The target is a conserved domain protein from Veillonellaceae, and the sequence used here may be a single domain of it. Its site is the face and edge of a β-sheet, bordered by loops and a helix, with charged side chains on either side of a hydrophobic patch.

Target sequence: MISLRQIANTMVEVLQQEIPEVIWQANVMGAQWPKILTGFICCDSIDYTVIAKDRLSGTARFTIEIIHPAPKEETPDIHVIEDYAQKVHKVLLSPWRGQDGTPLDAKVERIQFATPAGINTIGLAILQVQVII

Starting binder, a 94-residue miniprotein: GDPEVEEIARLLRPRVREVGRQAAEAAGDPDLRVSAELRRETPDKFRLRVDVSDDRLDDSLDFYVFRLDGGSAADKAQDLGAVVRVAVRYILSR

A model of the two together, with the target as the first chain:
């Protein structure tokens, strides 16, 4: 059975290959705050269902945080964040594989944008993602 | 007031408290406080203010939150809870 950590690492690999200008990281605690566009992949939960003798199916849920820091005293451009959220969505729509070669089916359920009001230094996209395993 | 905002804020409140608890624990700072306030600016745009404070810190971030598309009030509170968590991590890092 593929683990949440293995799925997150695979997702980092795929996103790093397809969107190389963003720094992609998984399950990082206490990491230095980003100075450039960075995506974090956070494992939320997994629910298993027994579908046959000795066989499980699961729904793994992840939160992808795309963080756009801007130089001091500037507001991040919302269109940059929107563009990268769309790129992530398209990458995840294409089949990708677990480490055992099994295709993984990912679905982006929702995308939430948040941009600074006034003189702030980050913009944010939150993607809620399901992976069927 | 705004019934949608009130319901989202009600559901968001325990999420903000949990973010505050986790942040205080991670920082080793039992006096750390996190709060958030949500209000509607236009039919499709909300404003979210996140405040973080203790004896030495009194800092905040304001966000415009666009496209609270789809989902229940609980879904929206979940997504805004993630925004609060990221904002707190950023404030504590700077």
């Amino acid at each position: 059975m593929i683990s949440l950590r293995q799925i997150a690492n695979t997702m980092v690999e795929v996103l790093q290959q397809e969107i190389p200008e963003v720094i992609w990281q998984a399950n990082v605690m206490g990491a230095q705050w980003p100075k450039i566009l960075t995506g974090f992949i956070c494992c939320d939960s997994i629910d298993y269902t027994v579908i046959a003798k000795d066989r499980l199916s699961g729904t793994a849920r992840f939160t992808i945080e795309i963080i756009h820091p801007a130089p001091k005293e500037e507001t991040p451009d919302i269109h940059v964040i929107e563009d990268y959220a769309q790129k992530v969505h398209k990458v995840l729509l294409s089949p990708w594989r677990g480490q055992d070669g099994t295709p993984l089916d990912a679905k982006v359920e929702r995308i939430q944008f948040a941009t600074p009001a006034g003189i702030n230094t980050i913009g944010l996209a939150i993607l809620q993602v399901q992976v069927i395993i | 007031g705004d019934p949608e905002v009130e319901e989202i804020a009600r559901l968001l409140r325990p999420r903000v408290r949990e973010v505050g608890r986790q942040a205080a624990e991670a920082a080793g700072d039992p006096d750390l406080r996190v709060s958030a306030e949500l209000r509607r600016e236009t039919p499709d745009k909300f404003r979210l203010r996140v405040d973080v404070s203790d004896d030495r810190l009194d800092d905040s971030l304001d966000f415009y939150v666009f496209r609270l598309d789809g989902g229940s009030a609980a879904d929206k509170a979940q997504d805004l809870g993630a925004v609060v968590r990221v904002a707190v991590r950023y404030i504590l890092s700077r």

The binder's third strand pairs with the target's edge strand around Thr115 and Ala117. Its second helix lies across the sheet, from target Arg110 to target Trp33. Nothing here has been tested at the bench: all structures and effects on binding come from computation. Substitutions are always in the binder, and each mutant is compared with the parent, the best design up to that point.

## Mutant 1

Val86Phe + Tyr90Val + Arg94Met alters the end of the second helix. Val86 packs against target Trp33, Glu65, Ile67 and Leu124. Tyr90 contacts target Trp33, Ile122 and Thr121, hydrogen bonding to the last, which Arg94 only grazes.

The mutant is predicted to bind far worse. Phe86 loses target Glu65, Val90 reaches only Trp33, and Met94 has no stable partner. Binder Phe63 also leaves target Ala114 and Ile122, suggesting that redistributing bulk unsettles the hydrophobic core of the interface.

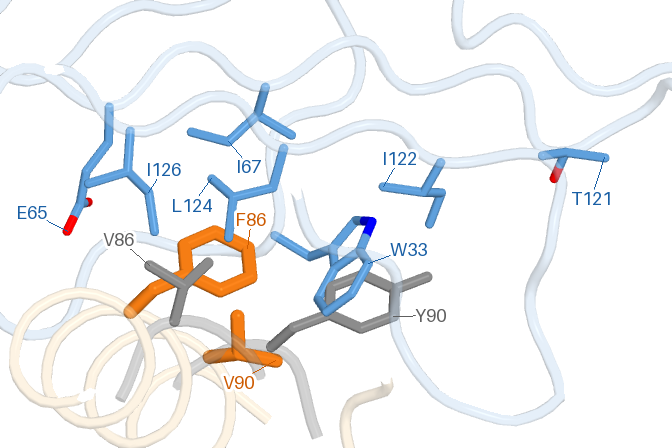
Val86Phe and Tyr90Val near target Trp33, Ile67 and Ile122, with old side chains gray, new ones orange and target residues blue. Only one of the repeated predictions is pictured each time, with dashes for its possible hydrogen bonds; the text goes by what most predictions agree on, which may be fewer bonds.

## Mutant 2

In Asp62Asn + Arg85Lys + Tyr90Phe, the tyrosine changes again, along with Asp62, whose backbone bonds to target Ala117 and Asn120, and Arg85, which forms a salt bridge with target Glu65.

The modelled interaction gets weaker. Asn62 keeps the backbone bonds, but Lys85 loses the bridge. Phe90, lacking the hydroxyl that bonded to target Thr121, packs against Trp33, Pro34 and Ile67. Either lost polar contact could contribute.

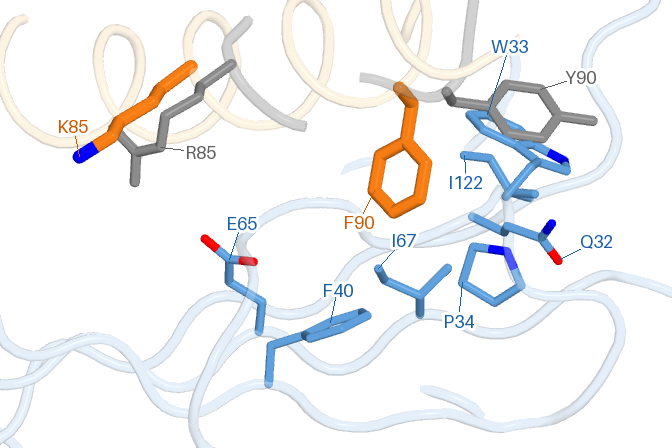
Tyr90Phe and Arg85Lys beside target Trp33, Pro34, Glu65 and Ile67.

## Mutant 3

Phe63Ser + Asp79Tyr + Ala82Leu touches both strand and helix. Phe63 rests on target Ala114, Thr115 and Ile122, and Ala82 on target Ile126. Asp79 bridges to target Arg110, lies against Gln112 and hydrogen bonds to Gln128.

The combination is predicted to be strongly deleterious. No reliable binding pose emerges, so new contacts cannot be read. Removing an aromatic anchor and a charge while adding bulk to the helix may each play a part.

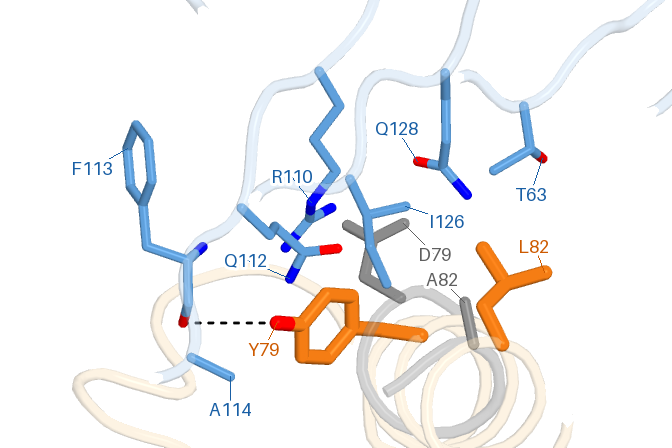
Asp79Tyr and Ala82Leu with target Arg110, Gln112, Ile126 and Gln128.

## Mutant 4

Leu68Phe changes a loop residue just past the third strand, where the leucine lies against target Gln112.

This substitution is expected to enhance affinity, and the mutant becomes the parent. Phe68 has the same partner. A flat ring may cover the glutamine better, but the contacts alone do not explain the gain.

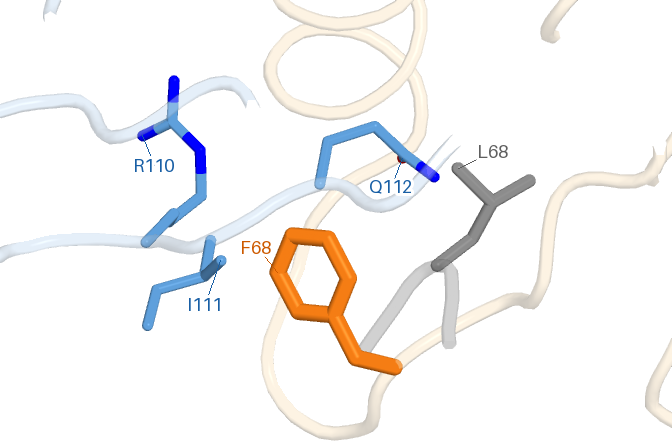
Leu68Phe next to target Arg110, Ile111 and Gln112.

## Mutant 5

Asp79Tyr now appears alone, replacing the carboxylate that engages target Arg110 and Gln128.

Predicted binding is far worse. Tyr79 packs against target Gln112 and Ile126 but makes neither polar interaction, and binder Asp75 and Gln78 lose contacts with Arg110 too. The aspartate probably organizes this polar cluster in a way a large neutral ring cannot.

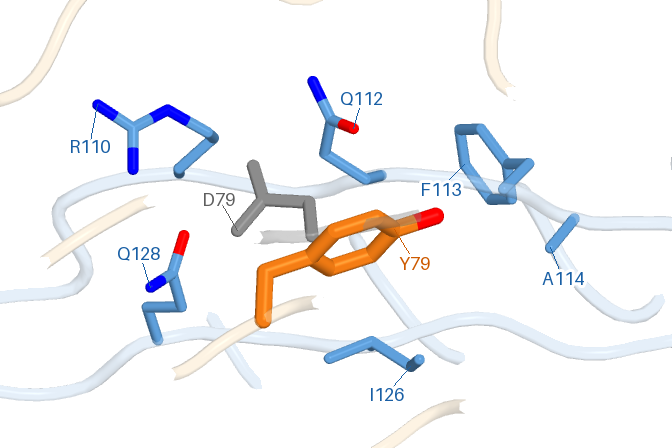
Asp79Tyr among target Arg110, Gln112, Ile126 and Gln128.

## Mutant 6

Ala82Met + Arg85His + Val86Ile alters the middle of the helix. Ala82 sits on target Ile126, Arg85 pairs with target Glu65, and Val86 occupies the patch between target Trp33 and Leu124.

The modelled interaction gets much weaker. Met82 adds target Thr63 and Ile86 trades Ile67 for Ile126, while His85 has no lasting contact. Binder Gln78 and Asp79 lose hydrogen bonds, so the extra bulk may displace the helix, compounding the missing salt bridge.

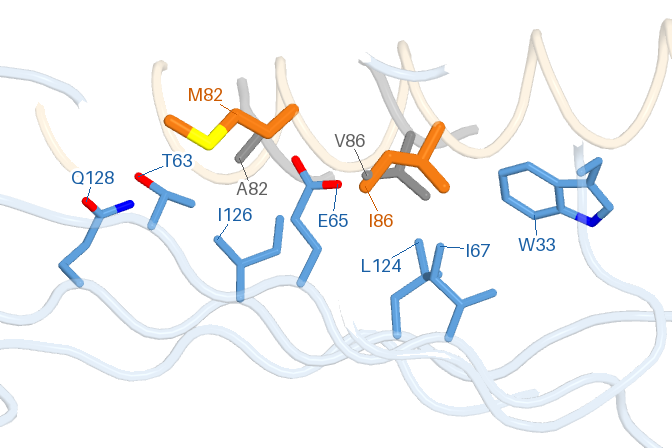
Val86Ile and Ala82Met over target Trp33, Thr63, Leu124 and Ile126.

## Mutant 7

Before Leu61Trp + Gln78Lys + Arg89Tyr, Leu61 contacts target Thr121 and Gln78 hydrogen bonds to target Arg110. Arg89 lies on target Trp33 and bridges to Glu65.

The set is expected to reduce affinity. Trp61 meets target Pro116, Lys78 finds Asp44 and Gln128, and Tyr89 spreads along the target loop from Met29 to Trp33, bonding to its backbone. These gains apparently do not repay the lost links to Glu65 and Arg110.

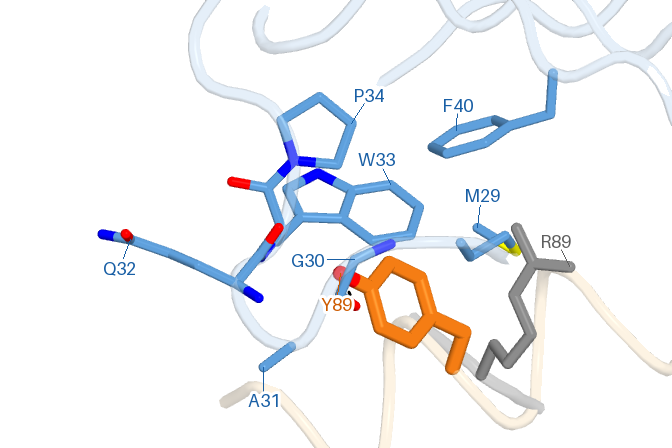
Arg89Tyr along the target loop from Met29 to Pro34.

## Mutant 8

Arg47Pro + Phe66Glu + Ser93Tyr involves scattered positions. Arg47 brushes target Ala117, the Phe66 backbone bonds to target Gln112, and Ser93 touches target Trp33.

The result is predicted to be neutral, and the parent stays. Pro47 makes no stable contact, Tyr93 lies against target Gly30, and Glu66 keeps the backbone bond. That bond needs no particular side chain, which may explain the tolerance.

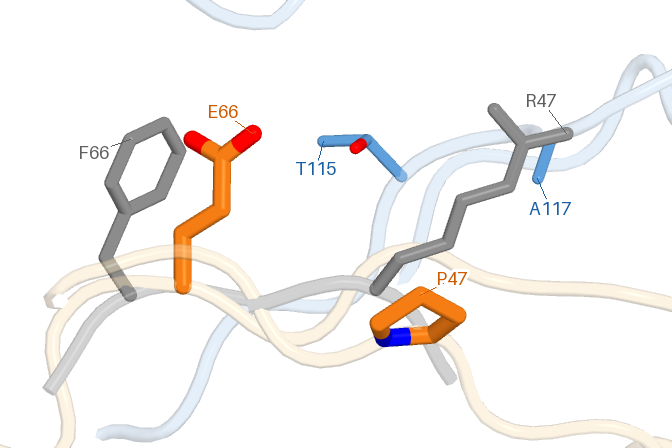
Phe66Glu and Arg47Pro near target Thr115 and Ala117.

## Mutant 9

Phe68Gly + Asp75Glu + Arg94Asp replaces the ring on target Gln112, an acid paired with target Arg110, and a terminal arginine that in this parent bonds to the backbone of target Asn120.

Predicted affinity is about the same, so nothing is carried forward. Glu75 preserves the salt bridge, while Gly68 and Asp94 have no steady partners. Given mutant 4, losing the ring so cheaply is surprising; new packing of binder Asp79 on Arg110 might compensate.

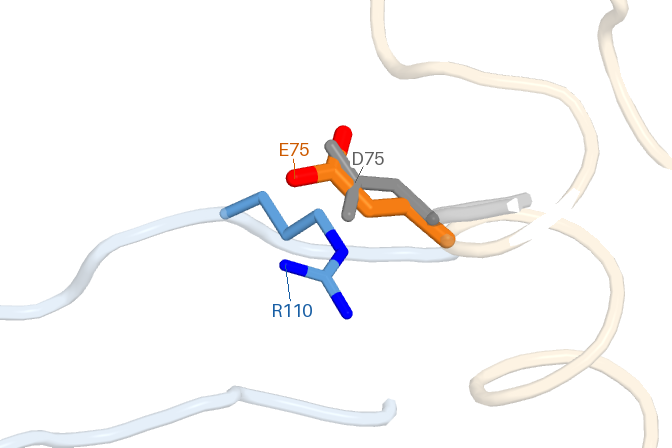
Asp75Glu facing target Arg110.

## Mutant 10

Leu61Asn + Asp75Lys + Arg94Ile revisits residues that contact target Thr121, Arg110 and Asn120, respectively.

This mutant is predicted to bind worse. Lys75 puts a positive charge beside Arg110, Asn61 and Ile94 barely reach the target, and the binder shifts, drawing its Phe63 off target Ala114 and Ile122. Since glutamate at 75 is tolerated, repulsion is a plausible cause, though it is not isolated.

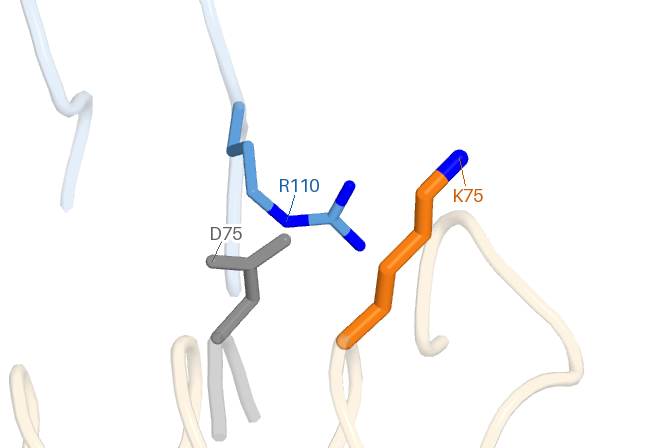
Asp75Lys facing target Arg110.

## Mutant 11

With Asp62Pro + Gln78Glu + Arg89Glu, the residues replaced are Asp62, backbone-paired with target Ala117; Gln78, bonded to target Arg110; and Arg89, on target Trp33 and Glu65.

These changes are expected to hurt badly, and the binder has no dependable placement. Proline lacks the amide hydrogen used in strand pairing, and Glu89 would face another acid. Either could be responsible, and the role of Glu78 is unknown.

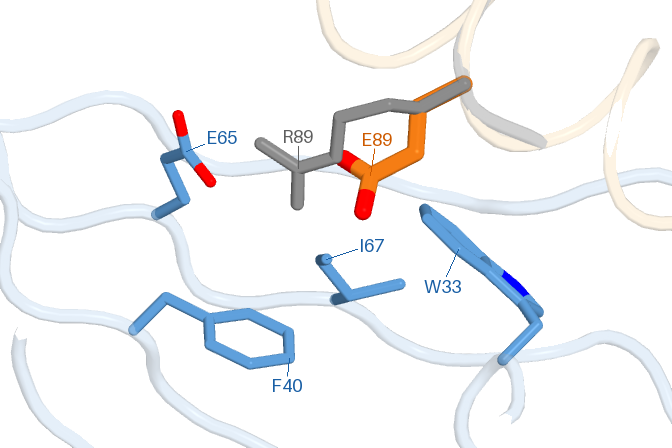
Arg89Glu laid onto the parent's pose, near target Trp33, Phe40, Glu65 and Ile67.

## Mutant 12

Tyr64Phe removes the hydroxyl from a strand residue that pairs with the backbone of target Thr115 and packs against Ala117.

The substitution is predicted to be neutral and is not kept. Phe64 makes the same contacts, so the hydroxyl appears dispensable.

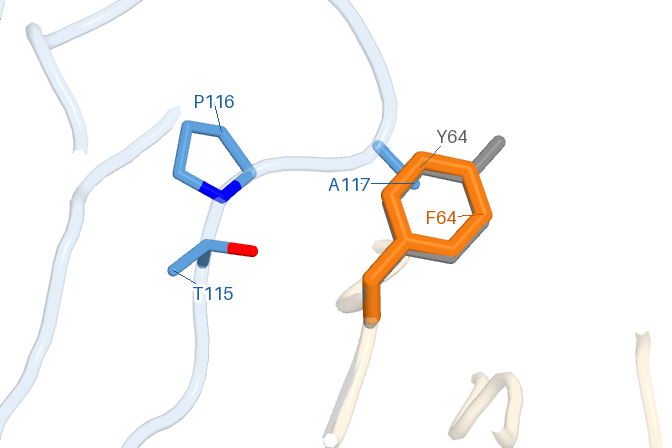
Tyr64Phe alongside target Thr115, Pro116 and Ala117.

## Mutant 13

Val83Pro + Arg85Lys + Arg94Glu falls in and just after the helix. Val83 packs on target Ala114, Arg85 bridges to target Glu65, and Arg94 bonds to target Asn120.

The modelled interaction weakens. The binder moves, with Pro83 against target Gln112 and Ile126, Lys85 pairing with Asp44 instead, and Glu94 unengaged. A mid-helix proline probably distorts the binding face, and the switched salt bridge may also matter.

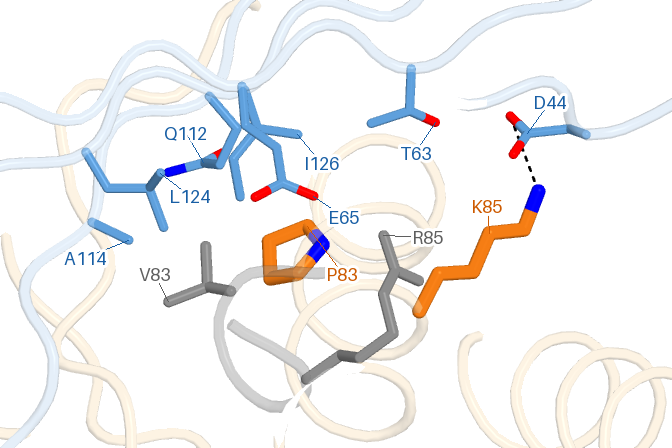
Val83Pro and Arg85Lys near target Asp44, Glu65, Gln112 and Ile126.

## Mutant 14

In Lys76Tyr + Ala82Ser + Val83Met, Lys76 starts with no stable target contact, while Ala82 and Val83 sit on target Ile126 and Ala114.

Affinity is expected to fall. Tyr76 stays unengaged, Ser82 gains a hydrogen bond to target Glu65, and Met83 adds Ile126, though binder Arg94 loses its bond. The contacts give no clear explanation; small nonpolar residues may simply fit best here.

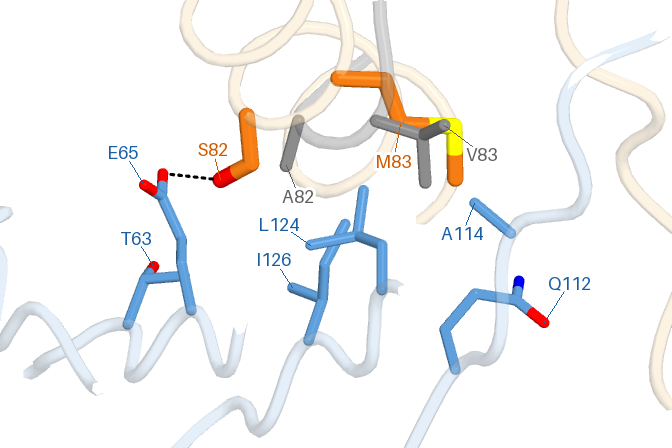
Val83Met and Ala82Ser over target Glu65, Ala114 and Ile126.

## Mutant 15

Tyr64Met + Arg85Glu + Arg94Tyr replaces the ring on target Ala117 and the arginines that reach target Glu65 and Asn120.

The mutant is predicted to be highly deleterious. Met64 still pairs with target Thr115 but leaves Ala117, Glu85 has no steady partner, and Tyr94 only skims target Ala31. Reversing the charge near Glu65 is a likely contributor, along with the lost ring packing.

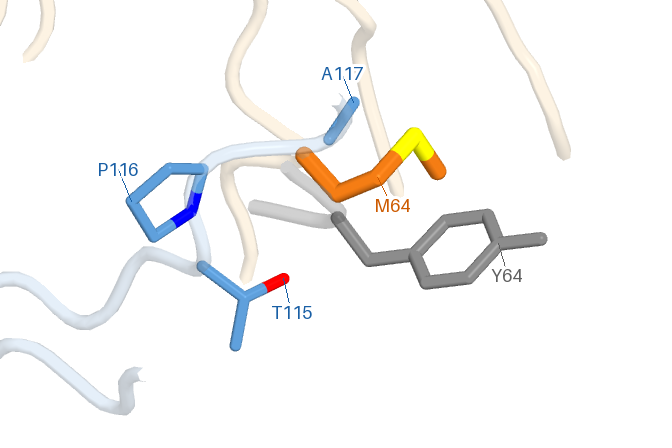
Tyr64Met alongside target Thr115, Pro116 and Ala117.

## Mutant 16

Asp62Glu + Tyr64Phe + Arg67Gly runs along the third strand into the loop. Asp62 and Tyr64 pair with target Ala117 and Thr115, and Arg67 has no regular partner.

The modelled interaction gets stronger, making this the new parent. Glu62 adds packing on Ala117, Phe64 stays paired, and Gly67 lightly touches target Ile111 and Gln112. Binder Phe66 gains a backbone bond to target Phe113 and packs against it and target Ile78. Glycine's flexibility may let the strand pairing extend. Tyr64Phe alone is neutral, which points to the other substitutions or to the combination.

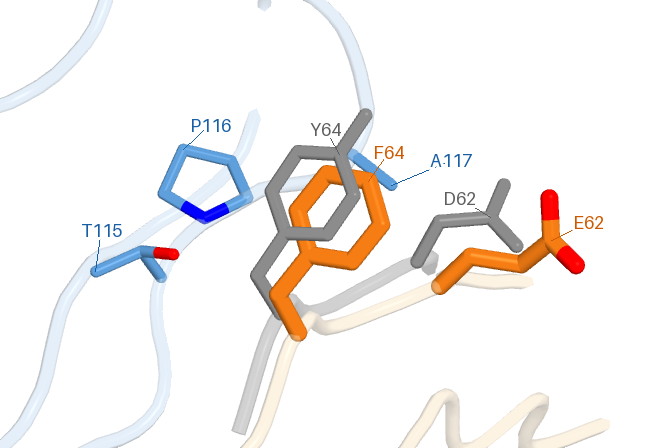
Tyr64Phe and Asp62Glu alongside target Thr115, Pro116 and Ala117.

## Mutant 17

Gln78Arg changes a helix residue that now hydrogen bonds to both target Arg110 and Gln128.

It is expected to reduce affinity sharply. Arg78 forms a salt bridge with target Asp44 but sits close to target Arg61 and Arg110, and binder Arg89 and Ser93 come away from target Trp33. Repulsion and lost hydrogen bonds probably outweigh the new bridge, consistent with the lysine in mutant 7.

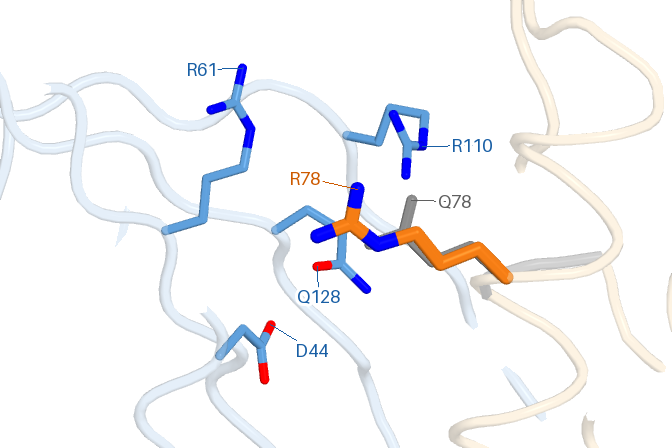
Gln78Arg among target Asp44, Arg61, Arg110 and Gln128.

## Mutant 18

Gly71Ala adds a methyl group to a loop position with no stable target contact.

Predicted binding is essentially unchanged, and the parent is retained. Ala71 just grazes target Arg110. Binder Asp79 gains a hydrogen bond to target Gln112 while Phe66 loses one, perhaps an even trade.

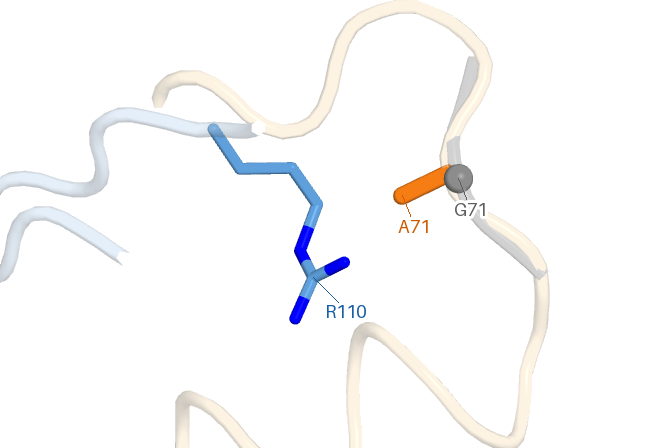
Gly71Ala near target Arg110.

## The resulting design

The best design is mutant 16, carrying Asp62Glu + Tyr64Phe + Arg67Gly + Leu68Phe. It is predicted to bind far better than the starting binder, with a confidently modelled interface.

Final sequence: GDPEVEEIARLLRPRVREVGRQAAEAAGDPDLRVSAELRRETPDKFRLRVDVSDDRLDDSLEFFVFGFDGGSAADKAQDLGAVVRVAVRYILSR

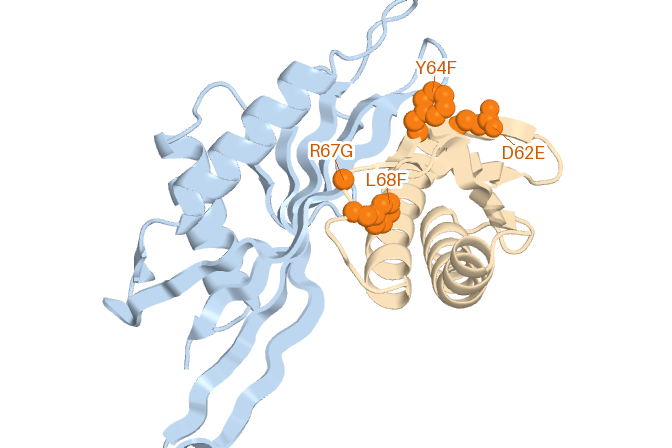
The final complex, with the target pale blue, the binder pale orange and side chains that differ from the start as orange spheres.

## What the target wants

The predictions favor a binder strand that pairs through positions 62, 64 and 66 with target Ala117, Thr115 and Phe113. The best design has glutamate at 62, aromatic rings at 63, 64 and 66, and Gly67 and Phe68 in the following loop, although the rings at 66 and 68 appear replaceable in earlier combinations.

On the helix, they favor acids at 75 and 79 and a neutral glutamine at 78, facing target Arg110 and Gln128. Single substitutions give the firmest support to Asp79 and Gln78. Evidence for the rest comes from combined changes: compact nonpolar residues at 82, 83 and 86 over the hydrophobic patch, arginines at 85 and 89 for target Glu65, and Tyr90 against target Trp33 and Ile122.

The predictions argue against positive charge near target Arg110, negative charge near target Glu65, proline in the pairing strand or mid-helix, and extra bulk beneath the helix, even where it creates new contacts.